Student: What surface does this nanobody cover on nucleoside diphosphate kinase from Desulforapulum autotrophicum?

The target sequence is MERTLSIIKPDGVKKNLIGEVVKRFQDQGIHIAALKMMQLTQKQAQGFYAVHRERPFFNSLTEFMTSGPIVVMVLEGDDVIAKNRKLMGATNFKEAEEGTIRRDFATDIEKNVVHGSDAPETAAFEIGYFFNDMEIVG

The starting nanobody is QVQLVESGGGLVQAGGSLRLSCVVSGSFKDAYYIGWYRQAPGKQRELVAAISLGGTTYYVDSVKGRFTISKDNAKKTVYLQMNSLKPEDTADYFCNLEKYELPTPDVWGQGTQVTVSS

Folding the sequences together gives this model.
Amino acid sequence: MERTLSIIKPDGVKKNLIGEVVKRFQDQGIHIAALKMMQLTQKQAQGFYAVHRERPFFNSLTEFMTSGPIVVMVLEGDDVIAKNRKLMGATNFKEAEEGTIRRDFATDIEKNVVHGSDAPETAAFEIGYFFNDMEIVG
Amino acid sequence: QVQLVESGGGLVQAGGSLRLSCVVSGSFKDAYYIGWYRQAPGKQRELVAAISLGGTTYYVDSVKGRFTISKDNAKKTVYLQMNSLKPEDTADYFCNLEKYELPTPDVWGQGTQVTVSS
Repeated sequence: MERTLSIIKPDGVKKNLIGEVVKRFQDQGIHIAALKMMQLTQKQAQGFYAVHRERPFFNSLTEFMTSGPIVVMVLEGDDVIAKNRKLMGATNFKEAEEGTIRRDFATDIEKNVVHGSDAPETAAFEIGYFFNDMEIVG
Repeated sequence: QVQLVESGGGLVQAGGSLRLSCVVSGSFKDAYYIGWYRQAPGKQRELVAAISLGGTTYYVDSVKGRFTISKDNAKKTVYLQMNSLKPEDTADYFCNLEKYELPTPDVWGQGTQVTVSS
């Protein structure tokens, strides 16, 4: 039973896509084991993205992720890391496959609607960053 | 799998030009920027230039006006045109596929050596 972290980013929330994204997960048989809405502080965003501190995009990424509320979710299912990333589509929305979230709704490479963990070890870190065990209800 | 193979390095006199190529095999779907880094002996690797899949470019100040990064999507190739070369440009040059927001490691090529003689 694999888990991944999903985030609906500030642009996705602003575009009223919370329901659409949740529906696409459920249509694929993905179980949502935890879900909450939050406003990141700058320190919280910097901590989450600390591995990128030296990257040229670090400041714009943390400014973006604090620019409005987000929805964070724990997704659960077989191969759910890969399934979620397939549903999200490529980072460049113009190259994303038809029917993916980014192809349908993203308008920018950086403001790209959704985040999903890219590997099991990074999923474990990301889930623990946002949720304690009592908040993951299964 | 994504692999990067650099070519085009060599020995050149100061004031000369070289064109580096980075051929990308595999999918670009996680790519944010494809860039050139360089590392002189005993020094840390530093960014030189980068280009996004949408064509946005970035250059470090020391190469602005002298170096040009470009891409050919059909050939899956990123180029670094290096003009007005100086001895301080001597380094191993590495191609890098930079991922956006993703914590798994970037993809690096094996490097190509550029030597600029005075």

Tutor: The site is mostly loops and helices, mixing charged groups with nonpolar side chains. Every structure and binding effect here is computed, not measured. The starting design has no reliable pose, so its contacts are unknown. Each round changes the nanobody and is compared with the parent, the best design so far. Numbering is sequential along each chain.

Student: What does glycine 54 to glutamate do in CDR2?

Tutor: Affinity is expected to stay about level. The position gains an acidic side chain, but the placement remains uncertain and the parent stays.

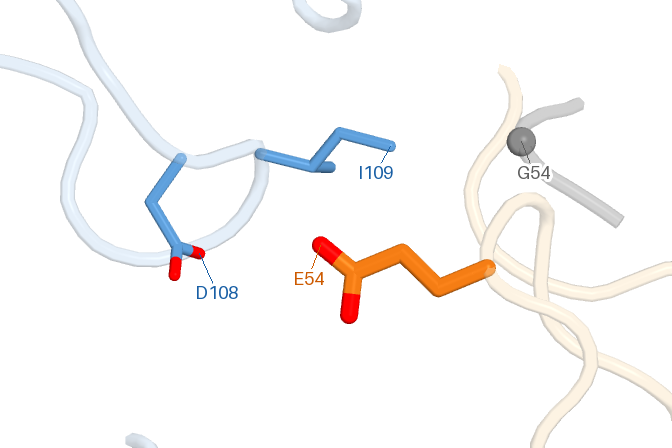
Glycine 54 to glutamate with target Asp108 and Ile109; close-ups show old side chains in gray, new ones in orange and target residues in blue. These views use one predicted model apiece and draw its polar contacts as dashes; some don't hold up in repeat predictions, and the text doesn't count them.

Student: What about leucine 53 to phenylalanine in CDR2, with glutamate 98 to valine, glutamate 101 to arginine and aspartate 106 to asparagine in CDR3?

Tutor: Together they are expected to reduce affinity. CDR3 loses three acids, but without a dependable pose, contacts cannot explain the decline.

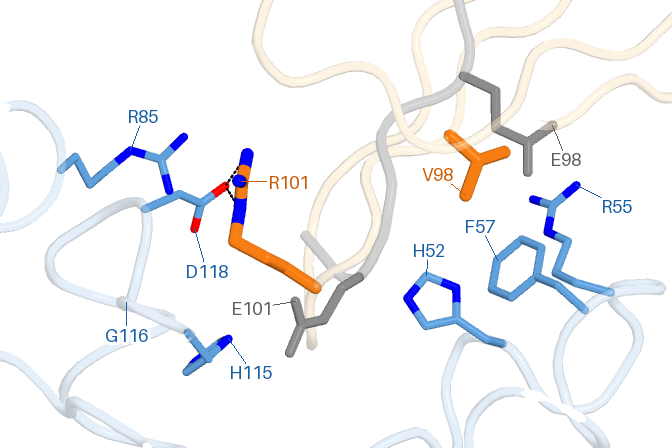
Glutamate 101 to arginine and glutamate 98 to valine, with target His52, Arg55, Phe57 and Arg85.

Student: And lysine 29 to leucine and aspartate 30 to lysine in CDR1, plus glycine 54 to alanine and tyrosine 100 to valine?

Tutor: Reduced affinity is expected. CDR1's charges change and CDR3 loses a ring, but the pose is unresolved and no single substitution can be blamed.

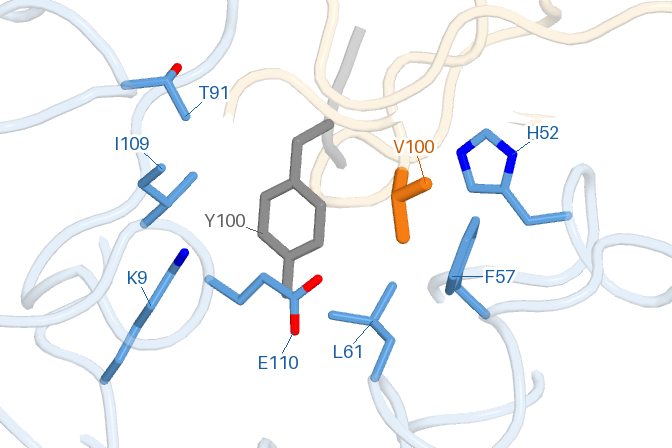
Tyrosine 100 to valine, with target Phe57, Leu61 and Ile109.

Student: How does glutamate 101 to lysine fare alone?

Tutor: It is expected to reduce affinity. The charge reversal suggests that an acid suits this position better, though no trustworthy pose shows why.

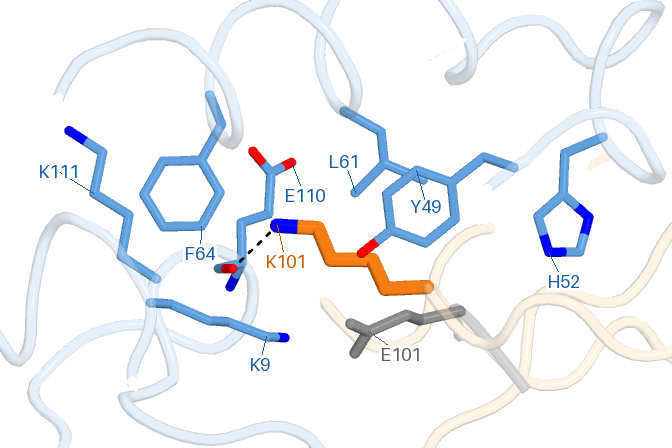
Glutamate 101 to lysine, with target Lys9, Tyr49 and His52.

Student: What about threonine 104 to serine in CDR3?

Tutor: No real change in affinity is expected. Serine keeps the hydroxyl and drops a methyl group, and the placement is still unclear.

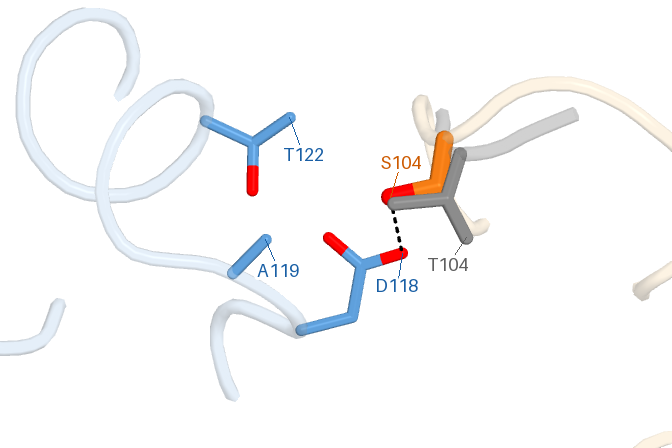
Threonine 104 to serine, with target Asp118, Ala119 and Thr122.

Student: Suppose we combine lysine 29 to leucine, tyrosine 32 to phenylalanine, lysine 99 to asparagine and glutamate 101 to tyrosine?

Tutor: That set is expected to reduce affinity. It removes charges across CDR1 and CDR3, again including Glu101's, but offers no credible contacts to interpret.

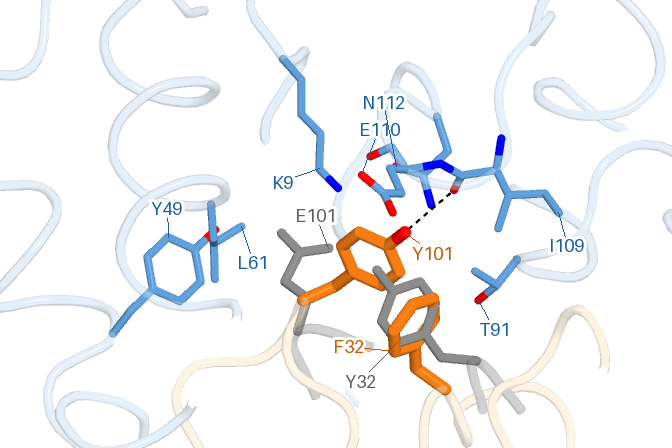
Glutamate 101 to tyrosine and tyrosine 32 to phenylalanine, with target Lys9, Tyr49 and Glu110.

Student: And tyrosine 100 to histidine?

Tutor: Expected affinity hardly moves. The smaller, more polar ring leaves the pose unsettled, so the starting design remains the parent.

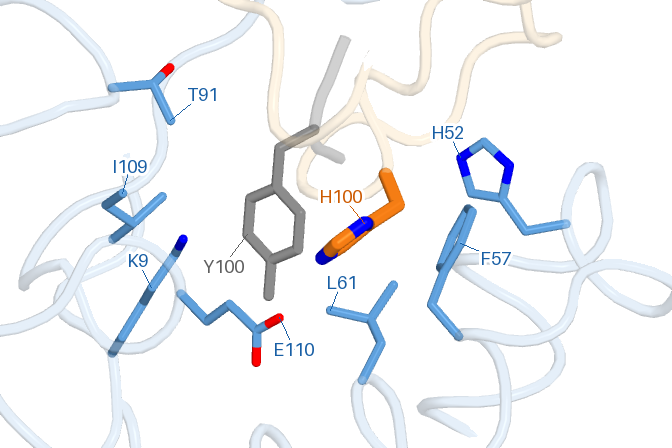
Tyrosine 100 to histidine, with target Phe57, Leu61 and Ile109.

Student: What happens with proline 103 to arginine in CDR3?

Tutor: This is expected to enhance affinity, and a well-defined pose appears. Arg103 forms a salt bridge with target Glu126, hydrogen bonds to the backbone of Phe48, and lies against Phe48, Thr122, Phe125 and Glu126. Its own backbone bonds to target Asp118. Arginine's reach and charge probably anchor the loop, and removing proline also frees a backbone NH. This becomes the parent.

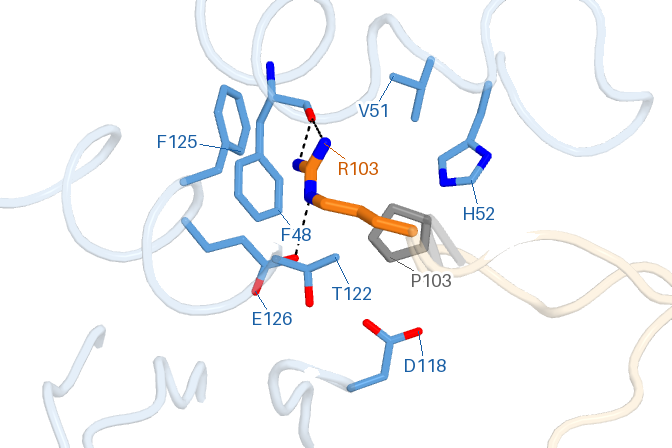
Proline 103 to arginine, with target Phe48, Asp118, Phe125 and Glu126.

Student: What about its neighbor, leucine 102 to glutamate?

Tutor: Affinity is expected to be essentially unchanged. Leucine rests against target Arg85 and Asp118, with a backbone hydrogen bond to His52. Glutamate trades these for a salt bridge to Arg85, but sits near the negative Asp118. Meanwhile, binder Asp30 loses its own bridge to Arg85, and other hydrogen bonds shift. Gains and losses may cancel, and the parent keeps leucine.

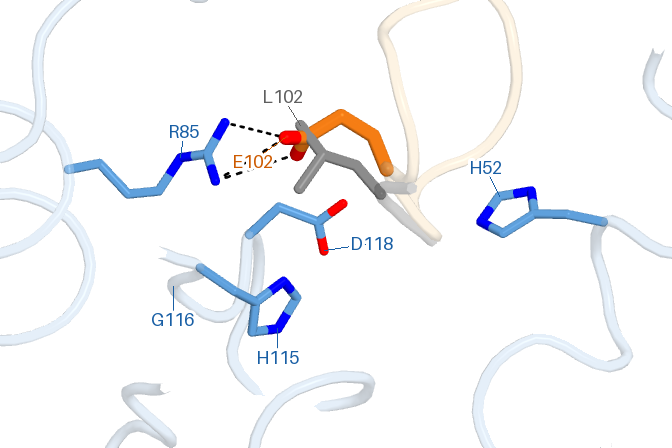
Leucine 102 to glutamate, with target His52, Arg85 and Asp118.

Student: And glutamate 101 to tyrosine by itself?

Tutor: We expect reduced affinity, and the pose becomes unreliable. In the parent, Glu101 forms a salt bridge with target Lys9, touches and hydrogen bonds to Tyr49 and His115, and bonds to His52 through its backbone. A bulky neutral ring probably cannot replace the carboxylate in that network.

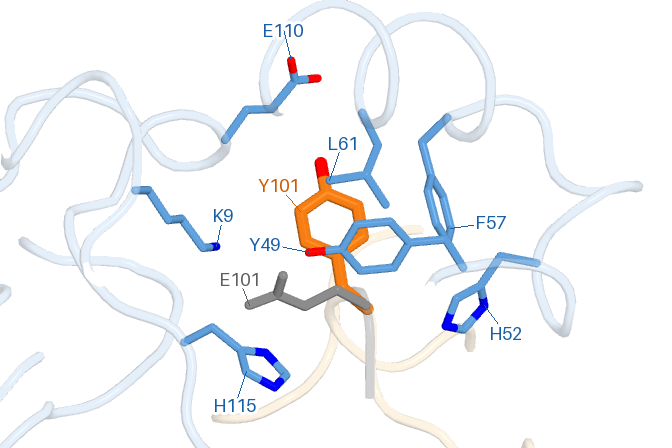
Glutamate 101 to tyrosine, with target Lys9, Tyr49, His52 and His115.

Student: What of glutamate 101 to histidine?

Tutor: It too is expected to reduce affinity, with no clear pose. Histidine can hydrogen bond, but like tyrosine and lysine it offers target Lys9 no negative charge, which may be what matters. Glu101 stays.

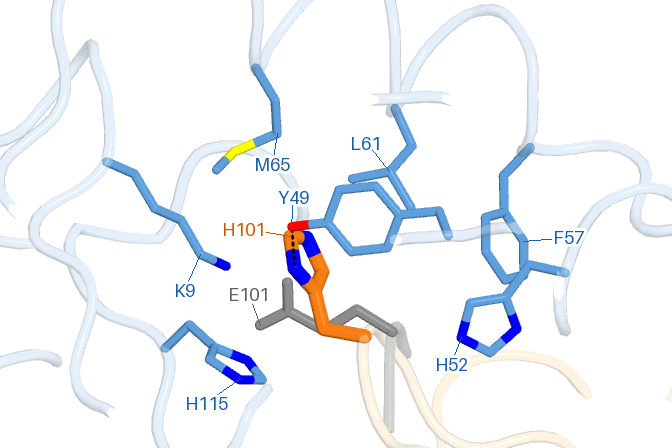
Glutamate 101 to histidine, with target Lys9, Tyr49 and His115.

Student: How about glutamate 98 to tyrosine?

Tutor: Enhanced affinity is expected. Glutamate touches target Arg55 and Phe57 and forms a salt bridge with Arg55. Tyrosine gives up the bridge but covers both residues and Pro56 too. Binder Lys29 also loses a backbone bond to target Thr91. The broader nonpolar contact seems worth more than the charge pair, and this becomes the parent.

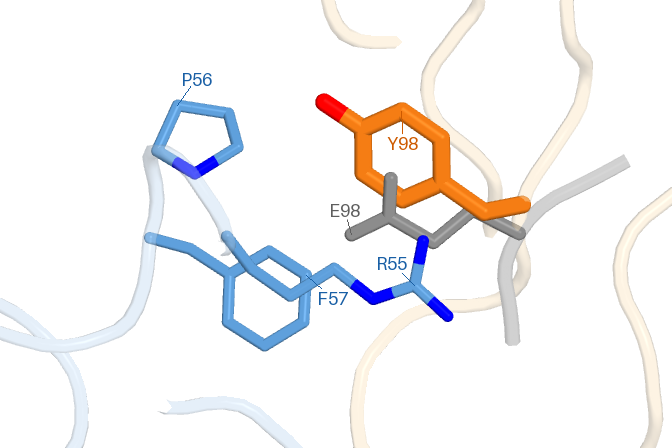
Glutamate 98 to tyrosine, with target Arg55, Pro56 and Phe57.

Student: And glycine 54 to phenylalanine?

Tutor: That substitution is expected to reduce affinity. Glycine only grazes target Ile109, whereas phenylalanine settles against it. The added contact does not explain the loss, and glycine stays.

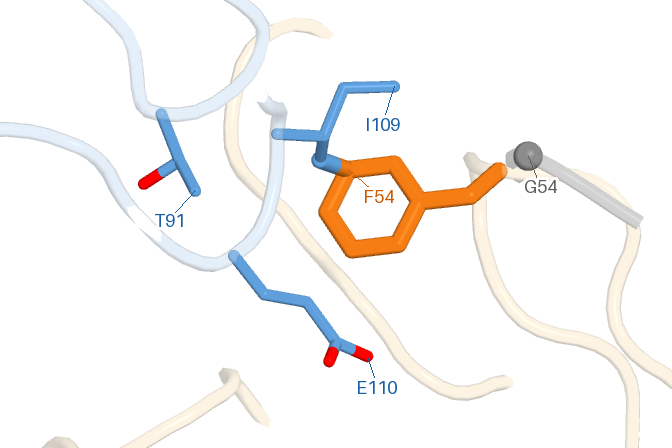
Glycine 54 to phenylalanine, with target Thr91, Ile109 and Glu110.

Student: What about glycine 54 to glutamate, tyrosine 98 to methionine, lysine 99 to arginine and leucine 102 to glutamate together?

Tutor: They are expected to enhance affinity greatly, and all carry forward. Glu102 exchanges leucine's packing on target Asp118 for a salt bridge with Arg85, though Asp118's like charge stays close. Met98 keeps contact with target Arg55 and Pro56 but leaves Phe57. Glu54 and Arg99, like their predecessors, merely brush target Ile109 and Phe57, respectively. Glu54 and Glu102 each made little difference alone in earlier parents, so no single substitution earns the credit, and the contacts do not explain so large a gain.

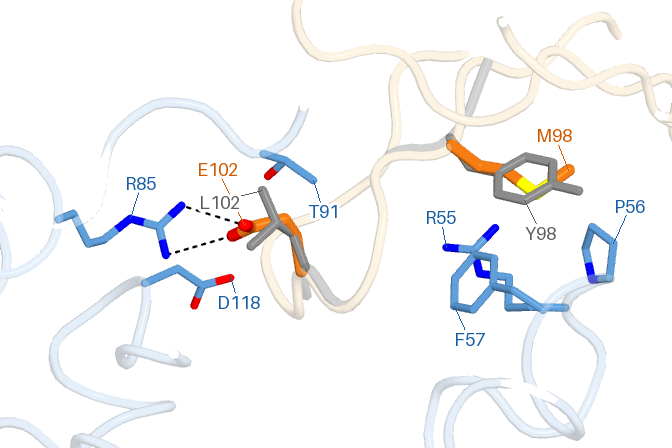
Leucine 102 to glutamate and tyrosine 98 to methionine, with target Arg55, Pro56, Arg85 and Asp118.

Student: And tyrosine 32 to arginine, tyrosine 58 to methionine, glutamate 101 to glycine and arginine 103 to lysine?

Tutor: Here affinity is expected to drop sharply, and no reliable pose remains. In the parent, Tyr32 lies against target Phe57, Ile109 and Glu110, hydrogen bonding to Glu110, while Tyr58 rests on Pro56. Glycine removes the carboxylate that pairs with target Lys9, and lysine keeps Arg103's charge without its flat, bond-rich tip. Any of these could contribute.

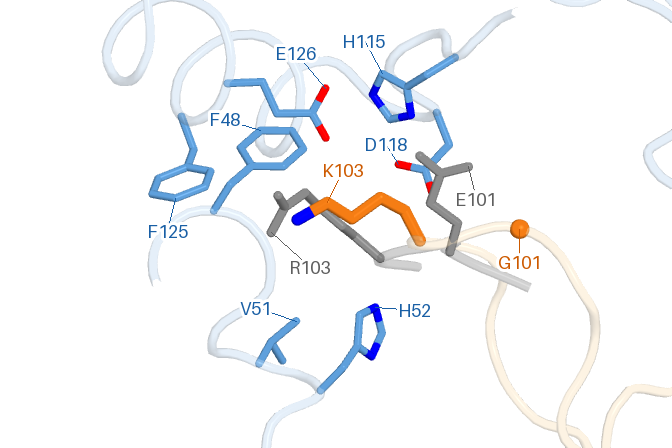
Arginine 103 to lysine and glutamate 101 to glycine, with target Phe48, His115, Asp118 and Glu126.

Student: What does tyrosine 58 to isoleucine do in CDR2?

Tutor: It is expected to reduce affinity. Both side chains touch target Pro56, but with isoleucine, binder Tyr33 loses contact with Pro56 and Phe57, and framework Tyr37 loses its hydrogen bond to Arg55. Binder Lys29 and Asp30 gain contacts around target Thr91, apparently too little to compensate. Tyrosine may help seat its neighbors, and it stays.

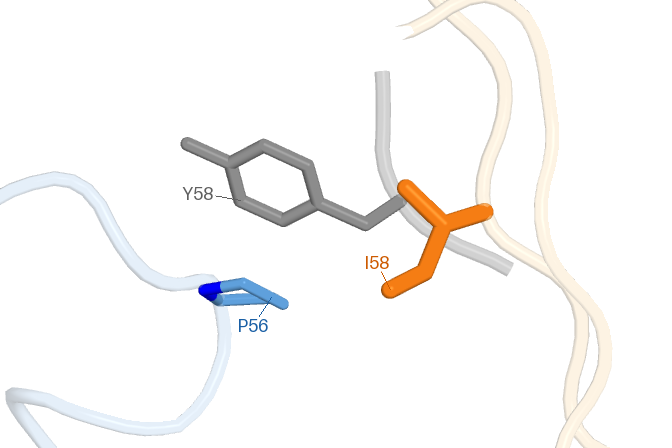
Tyrosine 58 to isoleucine, with target Pro56.

Student: Which design is best overall?

Tutor: The one carrying Glu54, Met98, Arg99, Glu102 and Arg103, with far higher predicted affinity than the start and a well-defined interface.

Its sequence is QVQLVESGGGLVQAGGSLRLSCVVSGSFKDAYYIGWYRQAPGKQRELVAAISLEGTTYYVDSVKGRFTISKDNAKKTVYLQMNSLKPEDTADYFCNLMRYEERTPDVWGQGTQVTVSS

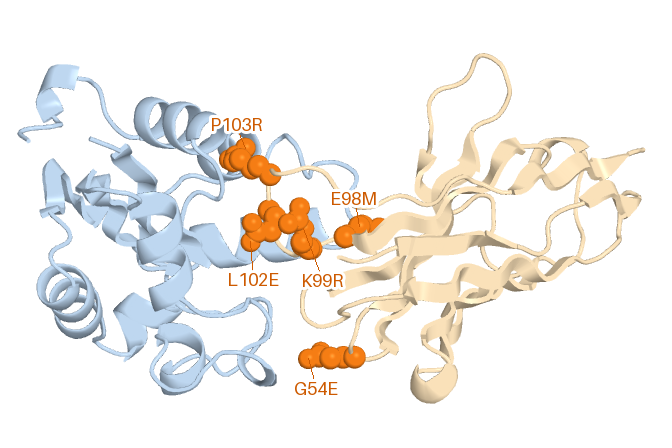
The final complex, with the target in pale blue, the binder in pale orange and side chains that differ from the start as orange spheres.

Student: So what does this target want from a binder?

Tutor: The predictions favor a CDR3 with glutamate at 101 for target Lys9, Tyr49 and His115, and arginine at 103 for Glu126 and Phe48. Glutamate at 102 can pair with target Arg85, though it brings no clear gain alone.

Around target Arg55, Pro56 and Phe57, they favor tyrosine or methionine at 98 and tyrosine at 58. Binder Tyr33, Tyr37 and Asp106 also engage that patch, while Tyr32 and Tyr100 cover target Phe57, Ile109 and Glu110, though their individual worth is less certain. The predictions argue against replacing the acid at 101, or putting phenylalanine at 54 or isoleucine at 58.